Single substitutions in a minibinder directed at a Bacillales phosphatase-domain protein

A site built mostly from loops poses a mixed chemical problem: its exposed backbone and hydroxyl groups need hydrogen-bond partners when water is displaced, while neighbouring aromatic and methionine side chains offer nonpolar surface. Here such a site belongs to a phosphotyrosine protein phosphatase I domain-containing protein from Bacillales, and its partner is an 87-residue minibinder. All structures and binding changes are computed from modelled interfaces, and none is measured.

Target sequence: MNILFVCTGNTCRSPIAEALLKERHLNGVEVRSAGIYAMDGGNMSSNGQKVLENESIQFKHKSSALNEQIVDWADIILTMTASHKQAIIFAFPHAISKVYMYTEYVTPQAVHDVSDPYGGDLRTYEATYRELNVLTDELVKKLQGD

Starting binder sequence: QNFRLVKEINLGDKILRAYVGEDAYEIRVIEDGEERFLTFKGRNFPALERLFSNSEIVGQLFNTEDMEEIKEYKEKIKEAIEEVKKQ

Co-folded model of the target and the binder:
């Protein structure tokens, strides 16, 4: 199963989501992330990298622009916001049946945007990390049929 | 795309350029001989403006996490987009 996380720039939220799910080492699950308006080869934000390091998660990241090849690779696309979901549907309408907001997919009773940490300090990134970590636990339960 | 340069803003160690293509726009930043750019397909100016109101995108384009610099660079991009809109 190929899971793609998407945010705007692929430097903050979607790399953290990718790292968190990869760290679970699920069999048969491949994880990538991309940005709707990312530049290829960019680095993760410094506070995002620091949050992962503080949690003893080793993660090497280079940003990737969302494109048709990555969209077609994905079995499920999980977006950080409603706006991301709509942008993907507009640009890649054939993907409509596999694009969800992260919270829409794992906690459909309480759908909301994942908070954007950009421009915040380390504490802001830590809050986003905790939010994504909870969603990761819910995703694992869903993928394992629990 | 046959891109045509329509605005150049010299920012000291960085140069901001805006281009108009047949069905796309491109914003490019040159720093120390390296180039970073974003190509925006289509003619939706409100969407183009919303893209460059995003601090993560502007920070990535200008290779900075300094929010005061990003605020200034957003204003320079607005100047460049106004020229793009006249084309």
């Amino acid at each position: 199963m190929n899971i793609l996380f998407v945010c705007t720039g692929n430097t903050c939220r979607s790399p953290i989501a990718e790292a968190l799910l990869k760290e679970r080492h699920l069999n048969g699950v491949e994880v990538r992330s991309a940005g709707i308006y990312a530049m290829d080869g960019g680095n993760m934000s410094s506070n995002g990298q620091k949050v992962l390091e503080n949690e003893s998660i080793q993660f090497k990241h280079k940003s990737s622009a969302l494109n048709e090849q990555i969209v077609d690779w994905a079995d499920i696309i999980l977006t950080m916001t409603a706006s991301h979901k709509q942008a993907i549907i507009f640009a890649f309408p054939h993907a409509i049946s596999k694009v969800y907001m992260y919270t829409e997919y794992v906690t459909p009773q309480a759908v909301h945007d994942v908070s954007d940490p950009y421009g915040g300090d380390l504490r802001t990134y830590e809050a986003t990390y905790r939010e994504l970590n909870v969603l990761t636990d819910e995703l694992v339960k869903k993928l394992q049929g629990d | 795309q046959n891109f045509r340069l329509v605005k150049e803003i010299n920012l000291g160690d960085k140069i901001l350029r805006a281009y108009v293509g047949e069905d796309a726009y491109e914003i490019r930043v040159i720093e120390d001989g390296e180039e970073r750019f974003l190509t925006f397909k289509g003619r939706n100016f409100p969407a183009l403006e919303r893209l460059f109101s995003n601090s993560e995108i502007v920070g990535q384009l200008f290779n900075t996490e300094d929010m005061e610099e990003i605020k200034e660079y957003k204003e320079k991009i607005k100047e460049a987009i106004e020229e793009v809109k006249k084309q």

Each step makes one substitution in the template, the best design up to that point. Residues belong to the binder unless identified as the target's.

Step 1, Asn54→Ser, shortens a loop residue that only grazes target Thr8. Set against the template, the variant is predicted to be an equivalent binder, and Asn54 stays. Serine makes no persistent contact with the target, suggesting that the original contact contributes little.

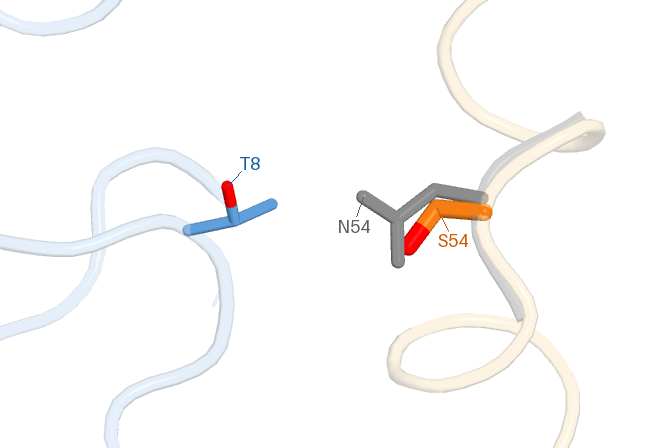
Asn54→Ser near target Thr8, with the old side chain in gray, the new one in orange and target residues in blue. Here and below, any dashes link polar atoms that lie close in one sampled model; the discussion ignores those that don't recur across predictions.

Step 2, Phe40→Asp, replaces a ring on strand 4 that lightly touches target Tyr37. Predicted binding gets far worse, and the template stands. The variant cannot be placed reliably on the target. So light a contact hardly explains the loss, and the phenylalanine may instead support the binder's own hydrophobic packing, where a carboxylate would be costly.

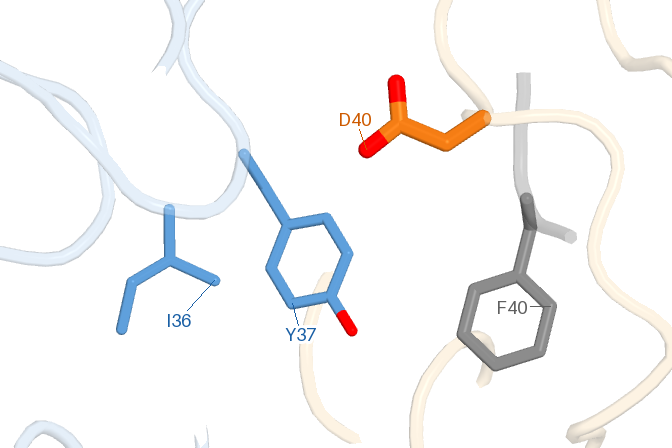
Phe40→Asp, laid onto the template's pose, with target Ile36 and Tyr37.

Step 3, Leu38→Ile, alters a strand 4 residue that rests against target Met39. The computed consequence for complex formation is negligible, so Leu38 remains. Isoleucine only skims target Tyr37 and Met39, but it is hydrophobic and well suited to a strand, which may offset the looser fit.

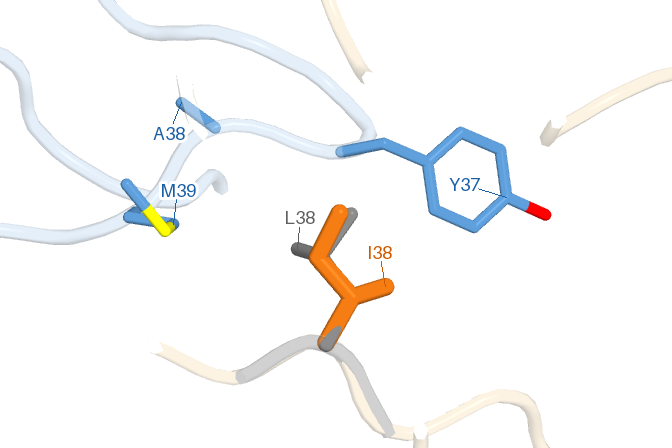
Leu38→Ile beside target Tyr37, Ala38 and Met39.

Step 4, Leu51→Ala, trims a helix 1 side chain lying against target Tyr37. The variant is expected to associate more readily than the template and takes its place. Alanine still meets the tyrosine. A methyl group apparently supplies enough surface and may leave the ring more room to settle.

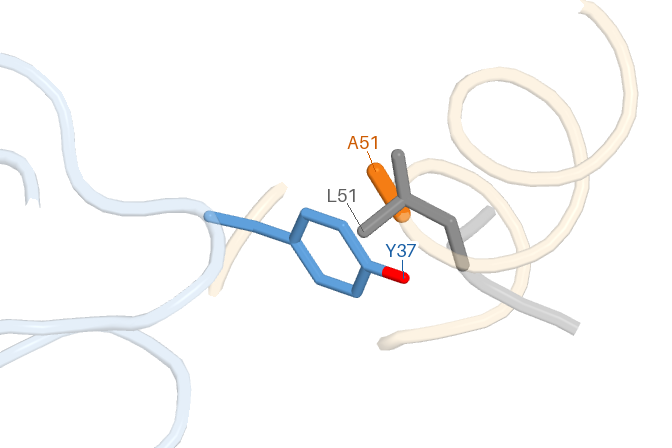
Leu51→Ala beside target Tyr37.

Step 5, Ile70→Arg, places a charge on helix 3, where isoleucine contacts target Tyr118. Modelled binding trails that of the template by a wide margin, and Ile70 is kept. No dependable bound arrangement emerges. A long, charged side chain is probably a poor replacement for compact nonpolar surface beside this ring.

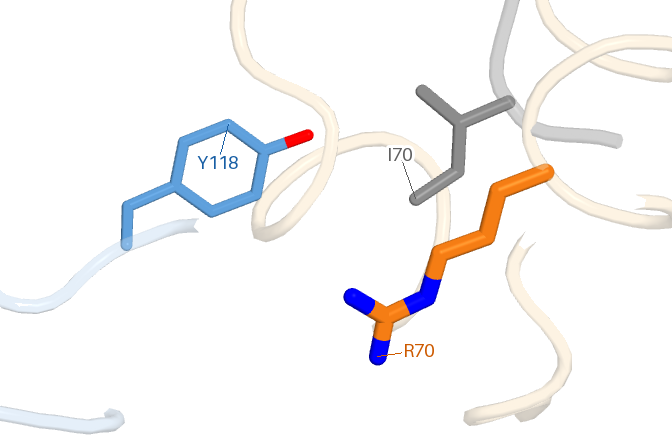
Ile70→Arg with target Tyr118.

Step 6, Ile57→Thr, introduces a hydroxyl at a helix 2 position packed against target Thr8 and Tyr37. It does not appreciably move predicted binding and is not carried forward. Threonine keeps contact with target Tyr37 and hydrogen-bonds to its backbone. Asn54 also settles against target Thr8, and Gln60 gains hydrogen bonds to target Ser63 and the target Met39 backbone. These polar contacts may only repay the cost of displacing water.

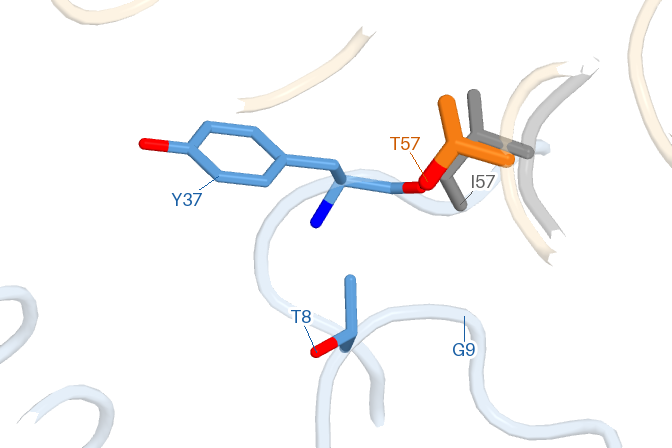
Ile57→Thr among target Thr8, Gly9 and Tyr37.

Step 7, Gln60→Tyr, enlarges a helix 2 residue that, in this template, touches target Thr11 and Met39 and hydrogen-bonds to the backbone of target Asn43. The variant is predicted to be a much weaker binder than the template and is set aside. Its position on the target is uncertain, plausibly because a rigid ring cannot fit the space that glutamine occupies.

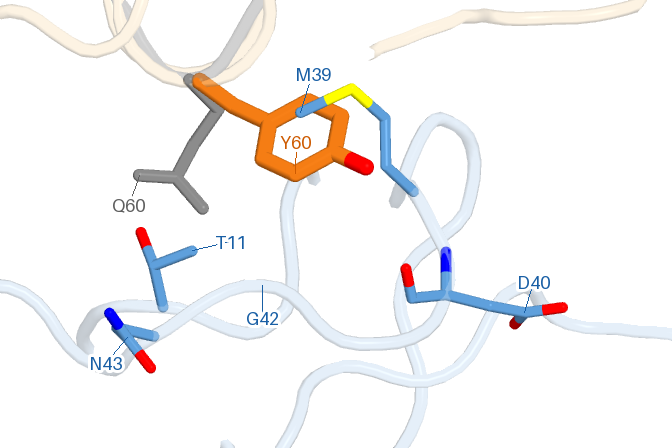
Gln60→Tyr, superimposed on the template's pose, with target Thr11, Met39 and Asn43.

Step 8, Ile57→Leu, moves the branch point of the side chain contacting target Thr8 and Tyr37. Computed binding gets much worse, and the template is unchanged. Leucine only brushes target Tyr37 and Ala38. Ala51 loses its packing with target Tyr37, Ser55 trades packing for a backbone hydrogen bond to target Tyr118, and Glu56 loses its bond to the target Thr11 backbone. New contacts from Gln60 to target Ser63 and from Glu65 to target Ser45 do not compensate. Branching farther from the backbone seems to unseat several neighbours at once.

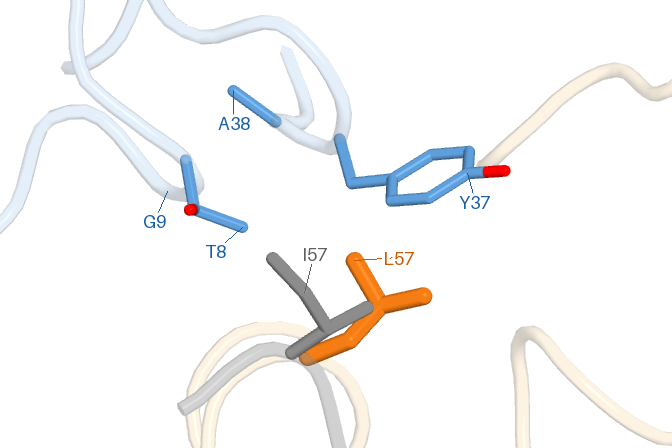
Ile57→Leu among target Thr8, Gly9, Tyr37 and Ala38.

Step 9, Arg50→Glu, reverses the charge of a helix 1 residue that both lies against target Tyr37 and hydrogen-bonds to it. The predicted consequence is a gain in complex formation, and Glu50 joins Ala51 in the template. Glutamate makes the same kinds of contact, so these alone do not explain the gain. A carboxylate may be a better partner for the tyrosine hydroxyl, or may improve the local charge balance.

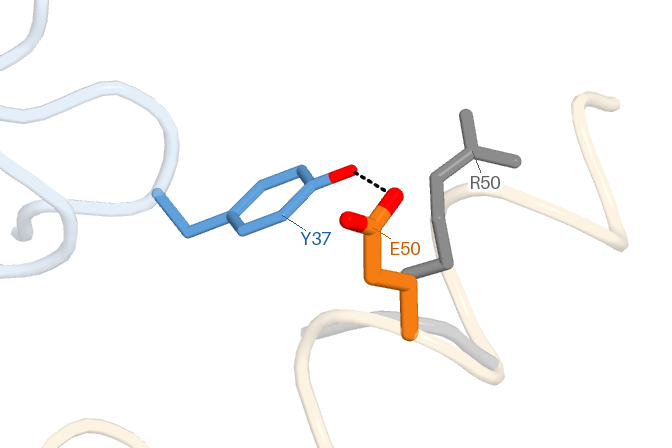
Arg50→Glu beside target Tyr37.

Step 10, Leu38→Pro, returns to the strand 4 contact with target Met39. In the model the variant associates less readily than the template, and it is dropped. Proline still reaches the methionine, so the cost probably lies in the backbone: unlike leucine or isoleucine, proline lacks an amide hydrogen and tends to distort strands.

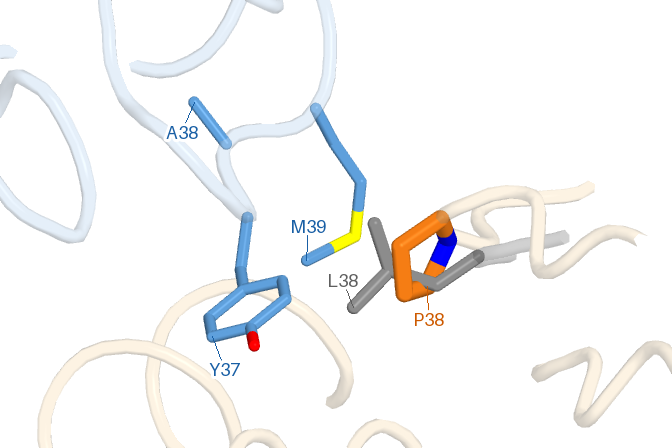
Leu38→Pro beside target Tyr37, Ala38 and Met39.

Step 11, Glu56→Ile, changes a helix 2 residue that hydrogen-bonds to the backbone of target Gly9 and Thr11 and to that threonine's hydroxyl, while touching target Gly9 and Tyr118. Predicted binding falls far behind that of the template, which keeps Glu56. No reliable complex is obtained. This target loop has the sequence of a phosphate-binding motif, and the carboxylate likely serves as its anion, a role no hydrocarbon can fill.

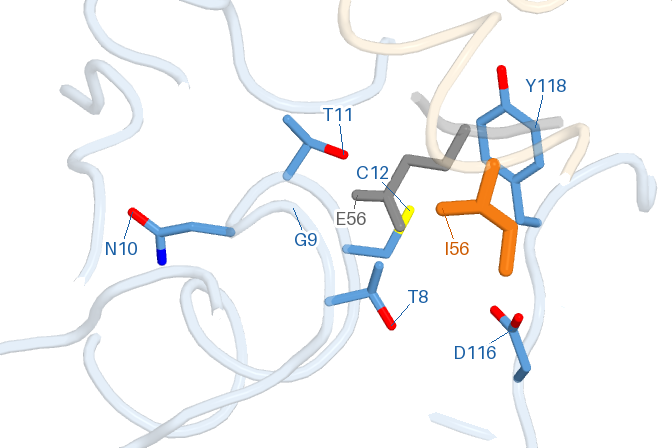
Glu56→Ile with target Thr8 to Cys12, Asp116 and Tyr118.

Step 12, Met67→Leu, exchanges the helix 3 residue covering target Gly119. It leaves computed binding about where it was, and Met67 stays. Leucine covers the same glycine, and Gln60 gains a hydrogen bond to the target Met39 backbone. Either nonpolar side chain appears adequate here.

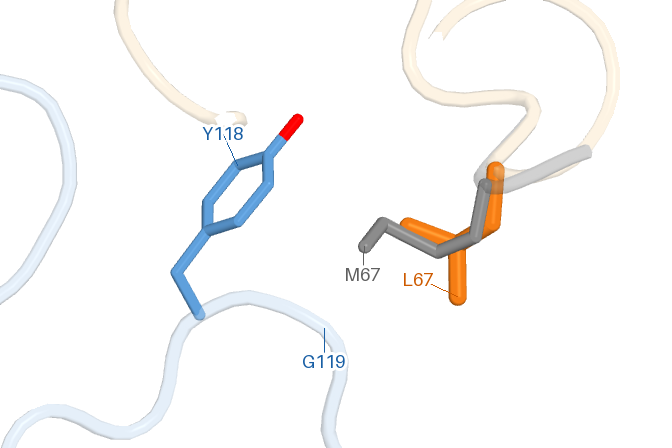
Met67→Leu beside target Tyr118 and Gly119.

Step 13, Ile57→Val, removes one carbon from the side chain facing target Thr8 and Tyr37. Set against the template, the variant is a stronger predicted binder, and Val57 is carried forward. Valine keeps the packing with target Tyr37 but not with target Thr8. Together with the threonine and leucine results, this suggests a tight space that prefers a small, nonpolar side chain branched at the β-carbon.

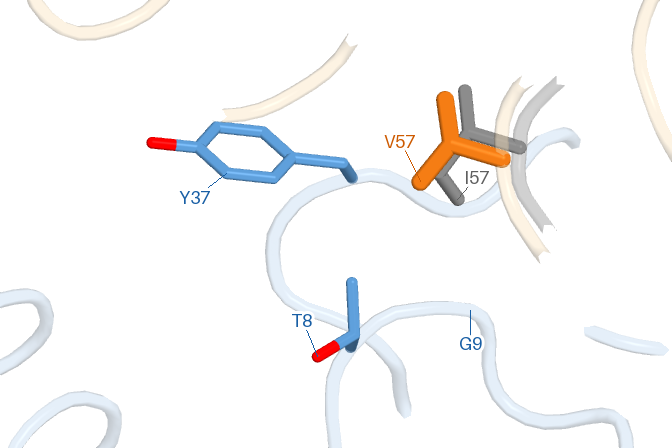
Ile57→Val among target Thr8, Gly9 and Tyr37.

Step 14, Ser55→Gly, deletes a helix 2 side chain that sits against target Tyr118. Modelled binding gets worse, so serine is retained. The glycine backbone hydrogen-bonds to that tyrosine and Arg36 reaches target Met39, but Ile70 loses its packing with target Tyr118 and Glu56 its bond to the target Gly9 backbone. Added flexibility may loosen the helix that positions Glu56.

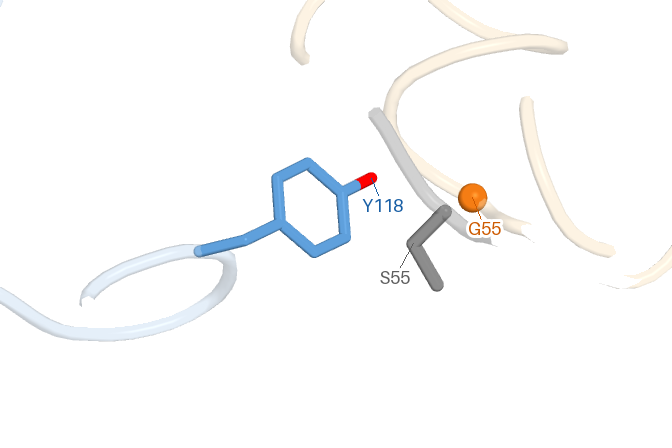
Ser55→Gly beside target Tyr118.

Step 15, Ser55→Val, adds bulk at the same contact with target Tyr118. The computed result is a loss in complex formation, and the template stands. Valine still lies against the ring, so the contacts offer no clear cause. Its branched side chain may crowd the site or suit the helix poorly.

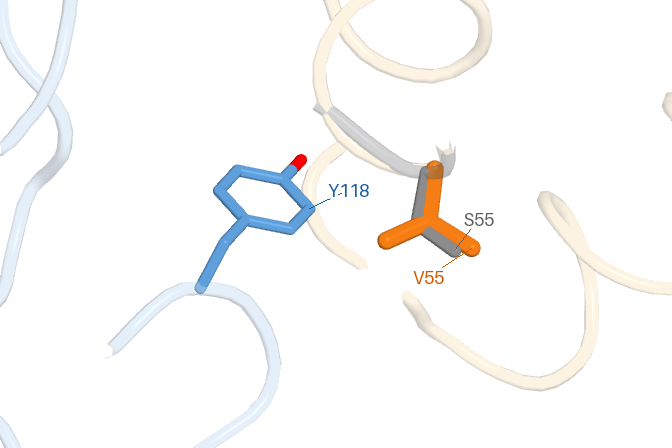
Ser55→Val beside target Tyr118.

Step 16, Glu56→Ser, shortens the residue bonded to target Gly9 and Thr11 and removes a negative charge that now lies near target Asp116. The variant is predicted to associate less readily than the template and is not adopted. Serine touches target Tyr118 but makes none of the loop hydrogen bonds. Gln60 also loses its bond to target Ser63, and Leu61 its packing with target Met39. Reaching the loop seems to matter more than relieving any repulsion.

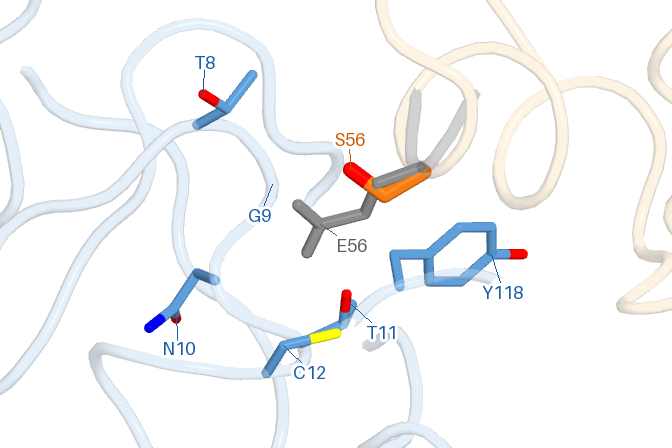
Glu56→Ser with target Thr8 to Cys12 and Tyr118.

Step 17, Glu56→Thr, puts a branched alcohol in place of the same partner of target Gly9 and Thr11. Expected binding lags far behind that of the template, and glutamate stays. The bound orientation is unresolved. Threonine presumably lacks the reach and charge, as serine does, and the β-branch it shares with isoleucine may explain why those two fare worse still.

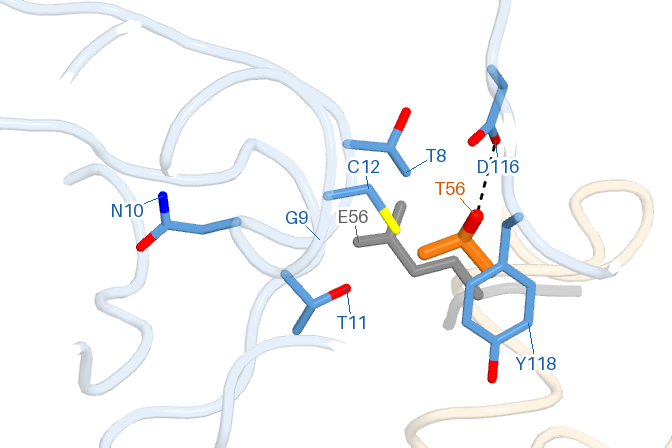
Glu56→Thr with target Thr8 to Cys12, Asp116 and Tyr118.

Step 18, Gln60→Thr, shortens a residue that now contacts target Met39 and hydrogen-bonds to target Ser63 and the target Gly9 backbone. It makes little difference to predicted binding, and Gln60 remains. Threonine keeps the methionine contact without either hydrogen bond, while Arg36 replaces Leu61 against target Met39. The bonds appear dispensable, consistent with bulk being the difficulty for tyrosine.

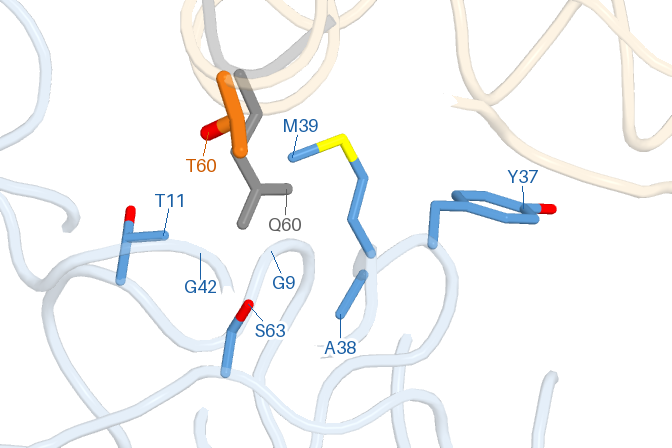
Gln60→Thr with target Gly9, Met39, Ser63 and their neighbours.

Step 19, Leu61→Gly, removes another helix 2 side chain resting on target Met39. Compared with the template, the variant is computed to be a far weaker binder, and Leu61 is kept. The model finds no convincing placement for it. Because the preceding variant loses this contact without penalty, the likelier cause is damage to the helix or to the binder's internal packing.

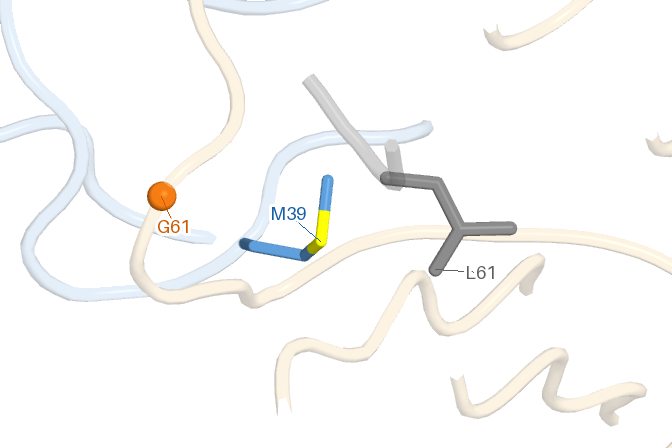
Leu61→Gly, laid onto the template's pose, with target Met39.

The best design overall carries Arg50→Glu/Leu51→Ala/Ile57→Val. It is predicted to bind far better than the starting design, and its interface is modelled with confidence.

Final binder sequence: QNFRLVKEINLGDKILRAYVGEDAYEIRVIEDGEERFLTFKGRNFPALEEAFSNSEVVGQLFNTEDMEEIKEYKEKIKEAIEEVKKQ

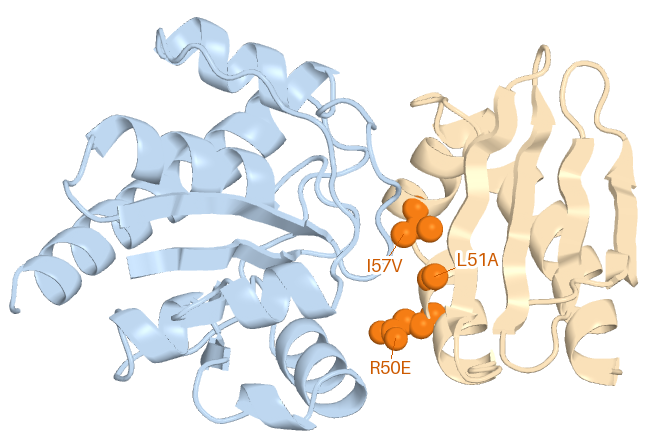
The whole final complex, with the target in pale blue, the binder in pale orange and the Arg50→Glu/Leu51→Ala/Ile57→Val side chains as orange spheres.

The predictions favor a binder that anchors Glu56 in the target loop at Gly9 and Thr11 and fits closely around the nearby tyrosines and methionine. All three retained substitutions contact target Tyr37, where the preferred residues are glutamate at position 50, a small alanine at 51 and a compact, β-branched valine at 57, alongside Leu38, Phe40 and Ala47. Target Tyr118 is best served, among the variants examined, by serine at 55 and nonpolar isoleucine at 70. Around target Met39, the predictions favor leucine at 61, leucine or isoleucine at 38, and glutamine or threonine at 60. Methionine or leucine at 67 can cover target Gly119, while the hydrogen bonds from Glu65 to target Ser46 remain untested.

The changes to avoid, on the same predictions, are loss of the carboxylate at 56, leucine at 57, an aromatic ring at 60 and valine at 55. Also disfavored are charged replacements such as aspartate at 40 and arginine at 70, and residues likely to disturb the supporting backbone, namely proline at 38 and glycine at 55 or 61.